Student: Head decoration protein offers a site where small, partly polar side chains and exposed acids line the strands, beside a loop bearing proline and leucine. How can a nanobody cover the greasy parts while satisfying the polar groups it buries?

The target is: MAIKKNVVLASTGATAGYHVIGNVSIDVLSGTTVASINSYVSEETHKAGKQALQLSASIAVEGVPEENEGAVSYIHRRLIEAKPADDKPVAGQPTLYNALDRYMLAGGVIVA

The starting nanobody is: QVQLVESGGGMVQPGGSLRLSCAASGFDFIYSFLHWVRRAPGKGPEWVSTILASLNFISYADSVEGRFTISRDNAKNTLYLQMNSLKPEDTALYYCAKGKFRGDRRVIDYWGQGTQVTVSS

Backbone model:
């Protein structure tokens, strides 16, 4: 299971098209799920054993898997969610997303 | 009662270093998002760095990555910000902040009083 989407990686300017989840960590007390993501040029380069363009990038999502939902299915579902329409900033609140775009994989296609 | 008390600010020349501390109490330190946020004169709050200790999640604003390091001492419930290669643009009041969820977004619900960092020649 992986996500297909063409993403220009900020670190290199290279385009990655195939994103594989490495780790999924769930913290029930903070209500947070974190995934590590390995990004490859393509499905073909991944199957051929070529190096990832970017290893172990971390994305945090708000929430934990639902009852009867596996962690891997959960994080794939959450990572492809559309970026919310821009709401007005809350007064006195900074934007808290700067290192890795939470919505980097939004609109991606989950593949087997 | 949530308390966040910052310290370690001061005056430093460009290229210098400072280490900020934040003593935290009244909440589950390991399981809460903690942030450094700064406010430059006449400007709104600017996010600097985030940590969630339970998952070893750390992130930085692009403007400070490579120069600043967020860390914590879980036994002392203390958050740190090591600031190296300081620039005049880093001059600000630096806040330690605790996050929570509002719907599907993280927001800051508690702020410290702030510690002043001034970088000038």
């Amino acid at each position: 299971m992986a996500i297909k989407k063409n993403v220009v990686l900020a670190s290199t300017g290279a385009t990655a098209g195939y994103h594989v989840i490495g780790n999924v960590s769930i913290d029930v007390l903070s209500g947070t799920t974190v995934a590590s993501i390995n990004s490859y040029v393509s499905e073909e380069t991944h199957k051929a054993g070529k190096q990832a363009l970017q290893l172990s990038a971390s994305i945090a999502v708000e929430g934990v898997p639902e009852e009867n939902e596996g962690a891997v299915s959960y994080i794939h579902r959450r990572l492809i969610e559309a970026k919310p329409a821009d709401d007005k900033p809350v007064a006195g609140q900074p934007t808290l997303y700067n290192a890795l775009d939470r919505y980097m994989l939004a609109g991606g296609v989950i593949v087997a | 009662q949530v308390q966040l008390v910052e310290s370690g600010g001061g005056m430093v020349q460009p290229g210098g270093s400072l280490r900020l501390s934040c003593a935290a109490s009244g909440f589950d330190f390991i399981y809460s998002f903690l942030h450094w946020v700064r406010r430059a004169p006449g400007k709104g709050p600017e996010w600097v760095s985030t940590i969630l200790a339970s998952l070893n999640f750390i992130s930085y604003a692009d403007s400070v990555e490579g120069r600043f390091t967020i860390s914590r001492d879980n036994a002392k419930n203390t958050l740190y910000l090591q600031m190296n290669s300081l620039k005049p643009e880093d001059t600000a009041l630096y806040y330690c902040a605790k996050g929570k969820f509002r719907g599907d977004r993280r927001v800051i619900d508690y702020w410290g009083q702030g510690t002043q960092v001034t970088v000038s020649s």

Tutor: We can compare variants, each built on the current lead. Every structure and outcome here reflects a computed view of the interface, not a measurement. Numbering runs sequentially along each chain rather than by an antibody scheme, and all mutations are in the binder.

Student: Does S54H/S59V/I108K hurt or help binding?

Tutor: It is predicted to hurt. In the start, S54 hydrogen-bonds to target D27, S59 touches target A99, and I108 lies against target P94. The variant cannot be placed reliably, and no single mutation can be blamed.

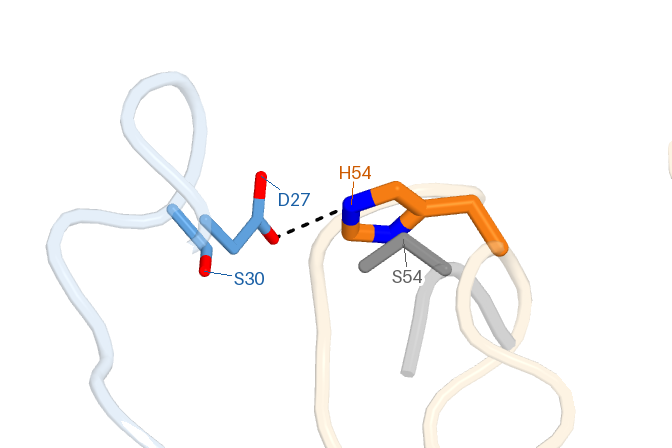
S54H near target D27 and S30, with the old side chain gray, the new one orange and target residues blue. Each close-up shows one of several predicted models, with close polar atoms joined by dashes; the text goes by what most predictions agree on, which may be fewer bonds.

Student: Is D104E/R106W/I108Y better, worse or a tie?

Tutor: Worse, as modelled. These CDR3 positions originally graze target E62 and touch L96 and P94, respectively. Two new aromatics may crowd the target loop, but their placement is uncertain.

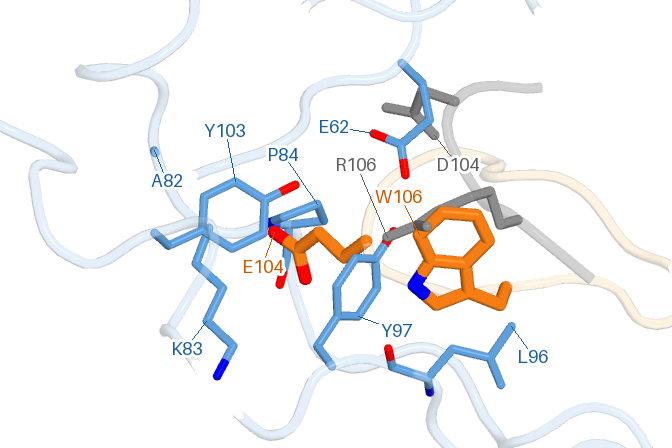
D104E/R106W laid onto the earlier pose, near target E62, L96 and Y97.

Student: What does Y31W/S54Y/S59F do to binding?

Tutor: Reduced binding is predicted. All three side chains grow, two beside target D27 and one beside A99. Space may be short, though no dependable pose shows it.

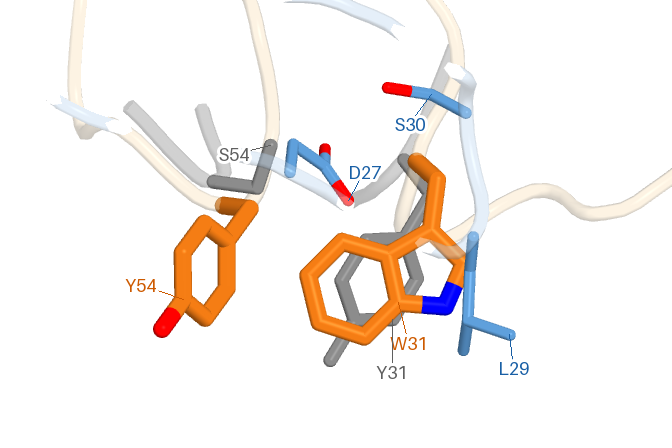
Y31W/S54Y near target D27, L29 and S30.

Student: Is the effect of F57L on affinity positive, negative or null?

Tutor: Negative, by prediction. In CDR2, F57 covers target V34 and A60. Leucine leaves the docking uncertain, suggesting that hydrophobicity cannot replace the ring's breadth.

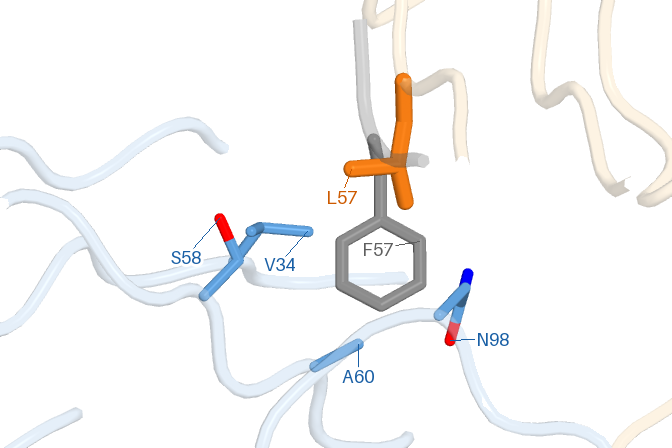
F57L near target V34, S58 and A60.

Student: Does S54K help or hurt?

Tutor: It is expected to hurt. Lysine could in principle pair with target D27, but no credible arrangement emerges. Serine's short hydrogen bond probably fits where a long cation does not.

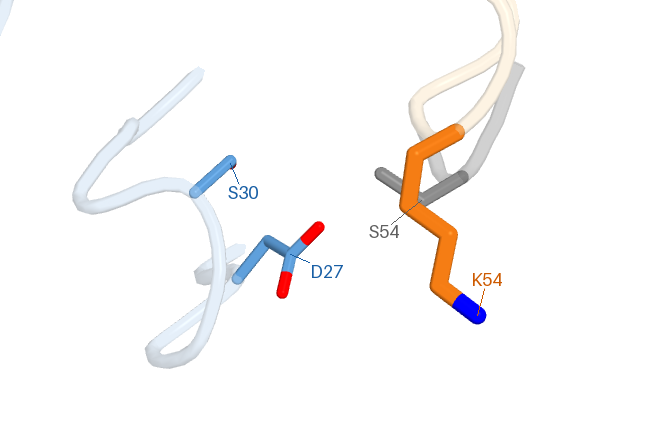
S54K near target D27 and S30.

Student: Would S54D/R105N/I108N hurt or help binding?

Tutor: It hurts in the model, leaving the pose unresolved. It plausibly puts an acid beside target D27, gives up the salt bridge to D87 and removes hydrophobic cover from P94. Any of these could matter.

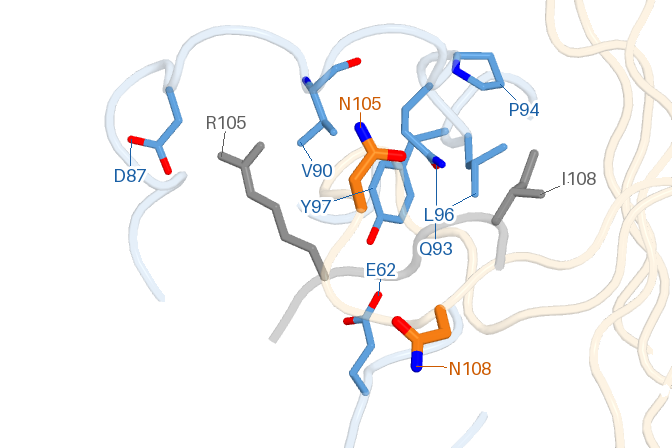
R105N/I108N laid onto the earlier pose, near target D87, Q93 and P94.

Student: Is Y31F better, worse or a tie?

Tutor: Roughly a predicted tie, so the start remains the current lead. Either ring at this CDR1 position rests on target D27 and L29, so the hydroxyl seems to add little.

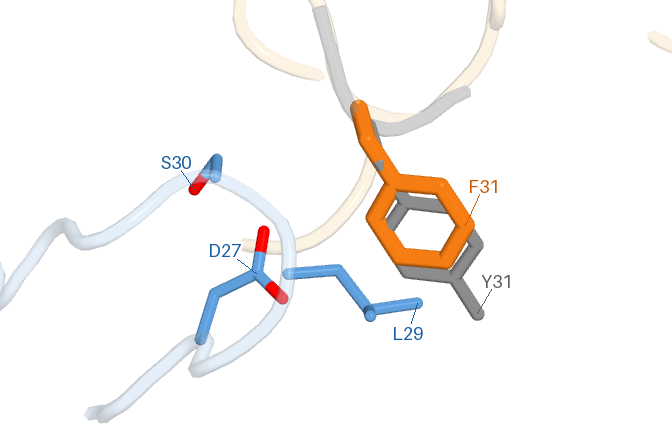
Y31F near target D27, L29 and S30.

Student: How would you sum up Y31H?

Tutor: Greatly enhanced predicted binding, making this the current lead. Histidine keeps the packing on target D27 and L29 and adds a hydrogen bond to D27, while binder L55 gains contact with target I26. The smaller ring seems to place a donor where the carboxylate can use it.

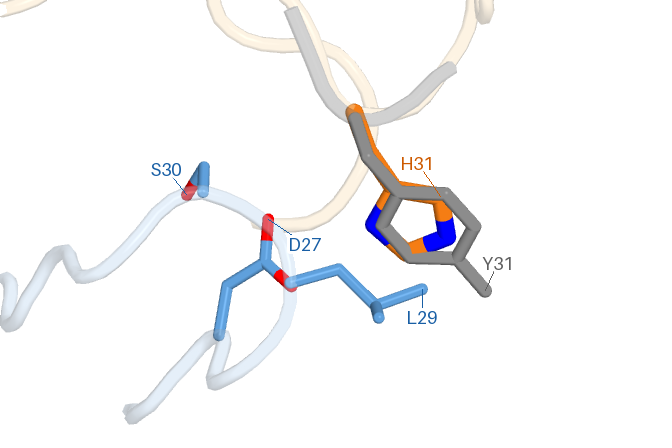
Y31H near target D27, L29 and S30.

Student: Is H31R/L52Y/F101N positive, negative or null for affinity?

Tutor: Strongly negative, as computed. The replaced residues meet target D27 and L29, T32, and E62, respectively. With no trustworthy new pose, the contacts cannot locate the damage.

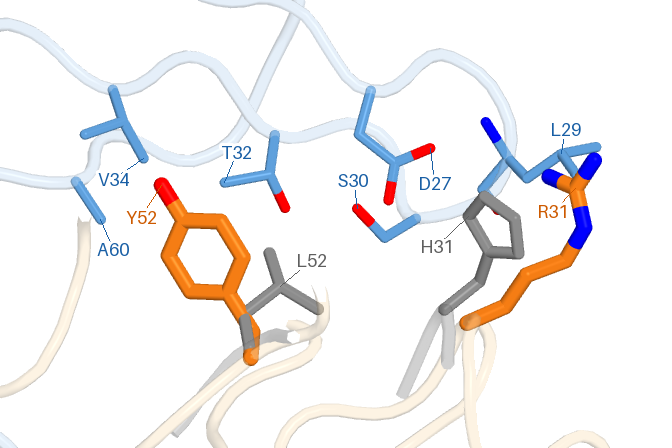
H31R/L52Y laid onto the earlier pose, near target D27, L29 and T32.

Student: Does H31R/D104G/I108P help or hurt?

Tutor: It is predicted to hurt badly. The pose shifts, and although R31 forms a salt bridge with target D27, position 108 loses its backbone hydrogen bond to target Q93. Proline has no backbone NH, which may contribute.

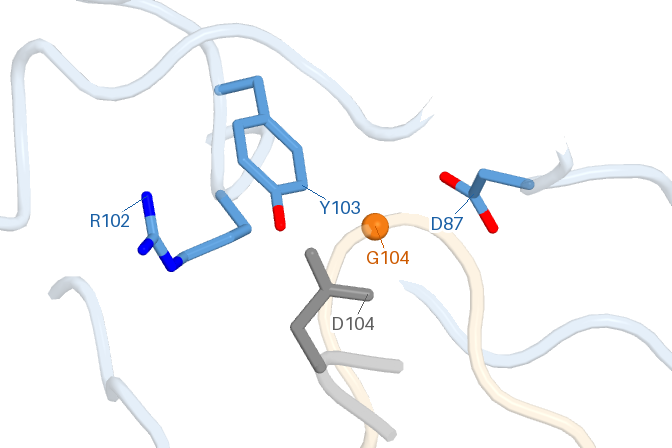
D104G near target D87, R102 and Y103, with the old binder laid onto the new pose.

Student: Does F57V hurt or help binding?

Tutor: It hurts modelled binding. The ring spans target V34, S58 and A60, whereas valine reaches only V34. Binder L52 and L55 also lose target T32, so the ring may help seat all of CDR2.

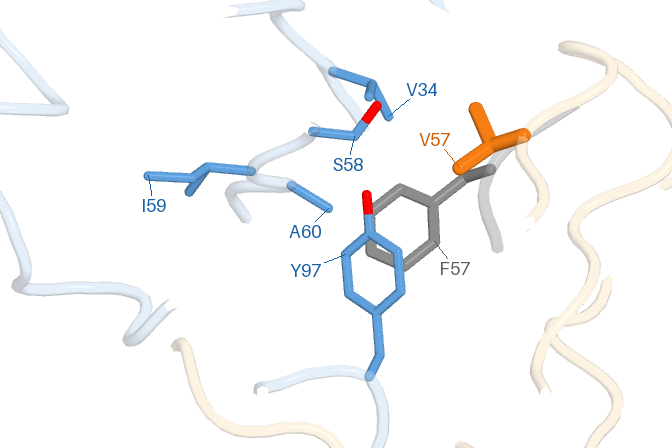
F57V near target V34, S58 and A60.

Student: Better, worse or a tie for H31V?

Tutor: Far worse, by prediction, with no settled pose. Valine's side chain cannot hydrogen-bond to target D27 and probably packs less well there than a ring.

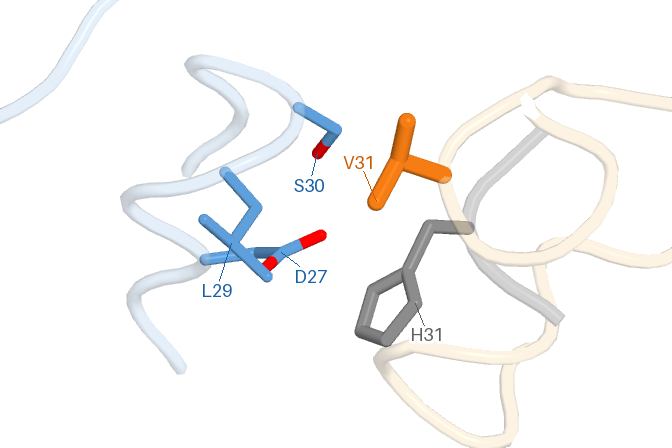
H31V near target D27, L29 and S30.

Student: What is the consequence of F33T/H35W/F57N?

Tutor: Sharply reduced binding is expected. The rings covering target T32 and the V34 patch disappear, while bulk grows beside target L96. The new geometry is unclear, so the effects stay entangled.

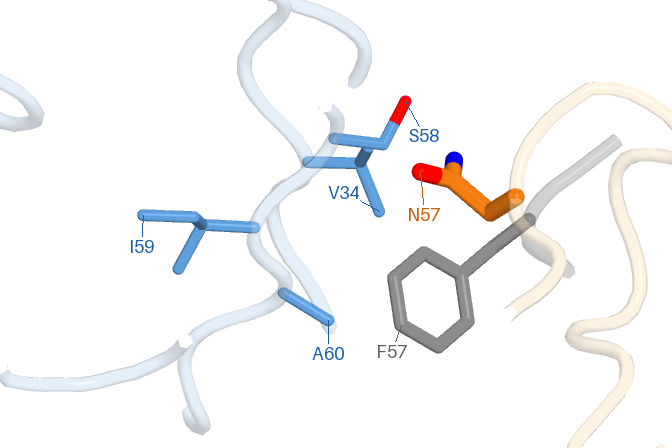
F57N laid onto the earlier pose, near target V34, S58 and A60.

Student: Is H31R alone positive, negative or null?

Tutor: Negative for predicted affinity. Arginine forms a salt bridge with target D27 and still touches L29, and binder F33 gains target A60. Those contacts do not readily explain the decline; perhaps histidine's compact packing on the acid matters more than charge.

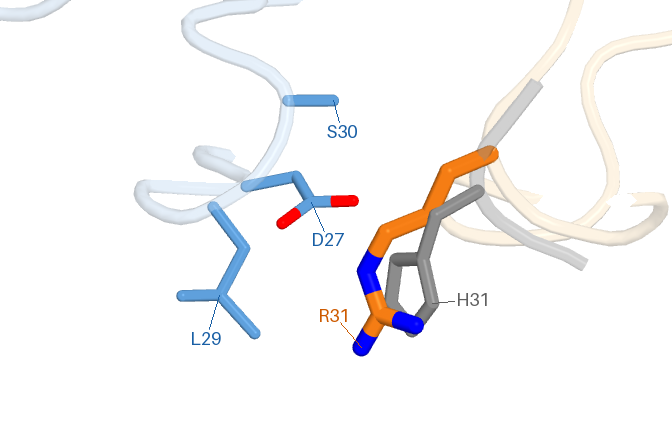
H31R near target D27, L29 and S30.

Student: Does L52R/R105N/V107H help or hurt?

Tutor: It hurts greatly in the prediction. In the current lead, L52 touches target T32, R105 hydrogen-bonds to the backbone of target D86, and V107 skims target Q93 and L96. Burying a charge at 52 may be costly, but the variant has no reliable placement.

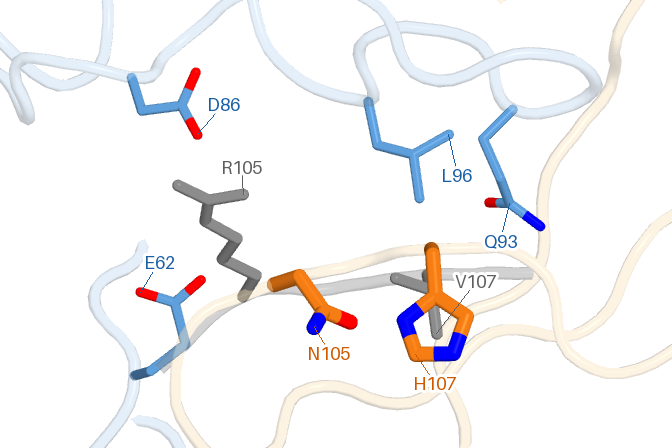
R105N/V107H laid onto the earlier pose, near target D86, Q93 and L96.

Student: Would L55W/F57I/I108V hurt or help?

Tutor: It is computed to hurt severely, and the docking becomes doubtful. L55 nestles among target S25, I26, D27, T32 and V34, where tryptophan may not fit. Losing the F57 ring could add to that.

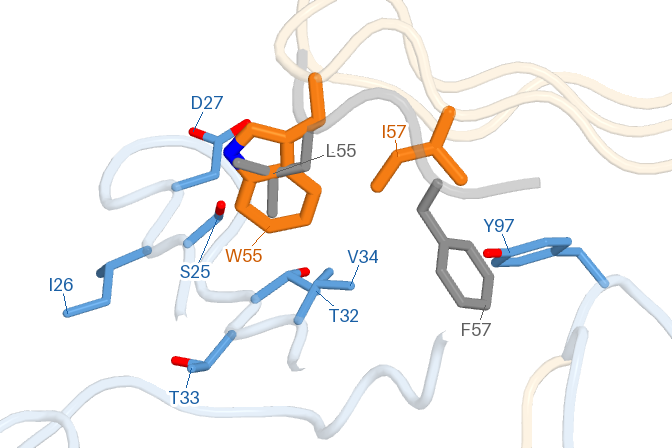
L55W/F57I near target S25, D27, T32 and V34.

Student: Is F33W/F101N/I108M better, worse or a tie?

Tutor: Better, as modelled, and all three join the current lead. In CDR1, W33 keeps target T32, adds a hydrogen bond to it and reaches A60, as suits a broad ring with an NH. M108 preserves the backbone bond to target Q93 and contact with P94, though not L96, while N101 loses target E62. W33 is a plausible contributor, but this round does not isolate it.

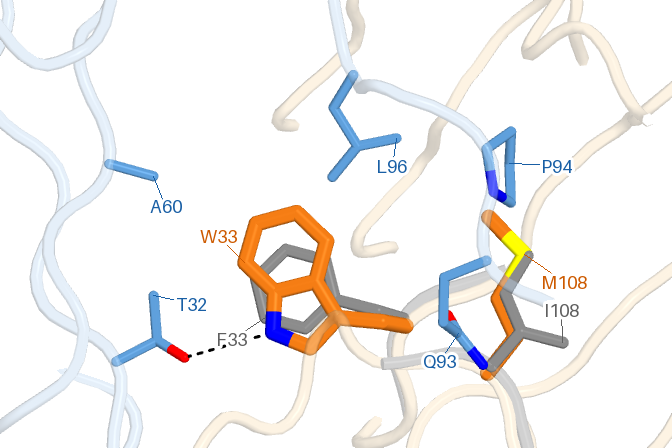
F33W/I108M near target T32, A60, Q93 and P94.

Student: What does F57L do on this background?

Tutor: It reduces predicted binding. Of target V34, S58, I59 and A60, leucine retains only V34, and binder W33 also loses A60. A new salt bridge from binder R106 to target D87 apparently cannot compensate.

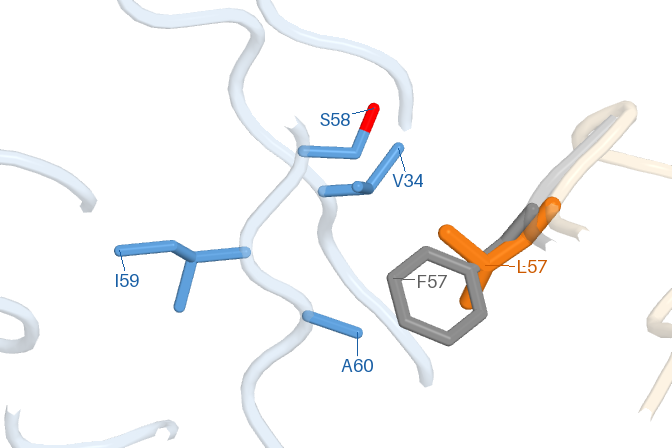
F57L near target V34, S58, I59 and A60.

Student: Is N101W positive, negative or null?

Tutor: Positive for predicted affinity, and it is kept. Asparagine has no lasting contact, whereas tryptophan lies on target V61 and E62 and hydrogen-bonds to T32, probably thanks to its reach and ring NH. Binder D104 gains a hydrogen bond to target Y103, though binder R105 and R106 lose contacts with target S30 and L96.

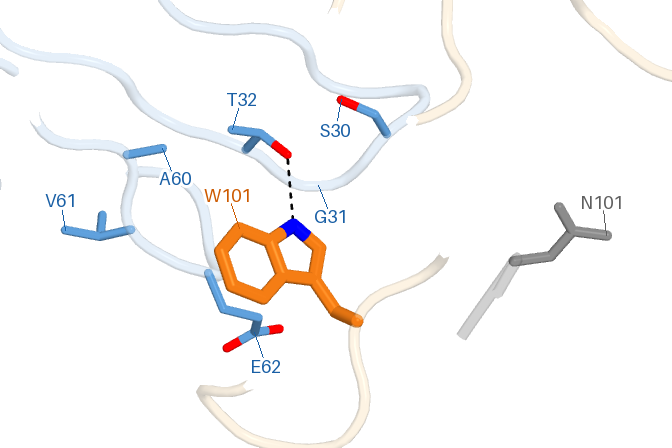
N101W near target T32, V61 and E62, with the old binder laid onto the new pose.

Student: Which design comes out best overall?

Tutor: The one carrying Y31H/F33W/F101W/I108M relative to the start. It is predicted to bind far better, with a confidently modelled interface.

Its sequence is: QVQLVESGGGMVQPGGSLRLSCAASGFDFIHSWLHWVRRAPGKGPEWVSTILASLNFISYADSVEGRFTISRDNAKNTLYLQMNSLKPEDTALYYCAKGKWRGDRRVMDYWGQGTQVTVSS

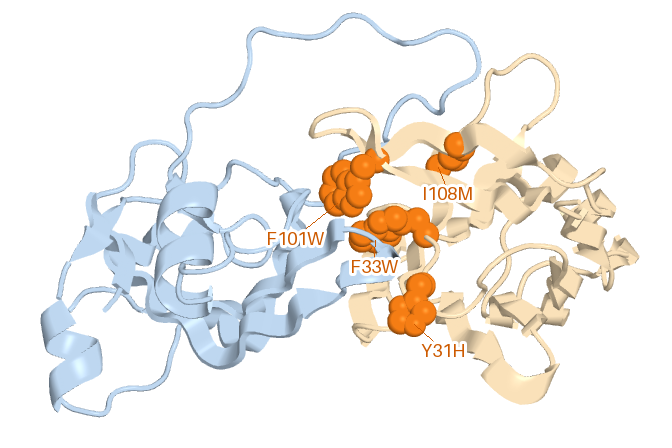
The final complex, with the target pale blue, the binder pale orange and side chains that differ from the start as orange spheres.

Student: So what does this target want from a binder?

Tutor: Along the strands, the predictions favor rings that combine packing with hydrogen bonding: binder H31 at target D27 and L29, and binder W101 at target T32, V61 and E62. Binder W33 covers target T32 and A60, although its hydrogen bond is absent from the final model. In CDR2, they favor small, polar S54 beside target D27, aliphatic L55 against the strands, and aromatic F57 across target V34, S58 and A60.

At the loop, the favored design surrounds target P94 with hydrophobic side chains, namely framework V37, P45 and W47, plus M108, whose backbone bonds to target Q93. Binder D104 and R105 add polar links to target Y103 and D87.

The predictions argue against shrinking binder F57 to an aliphatic residue, putting valine at 31, or meeting target D27 with a long cation from 31 or 54. Proline or polar residues at 108 also look unfavorable, though that evidence comes only from combined mutations.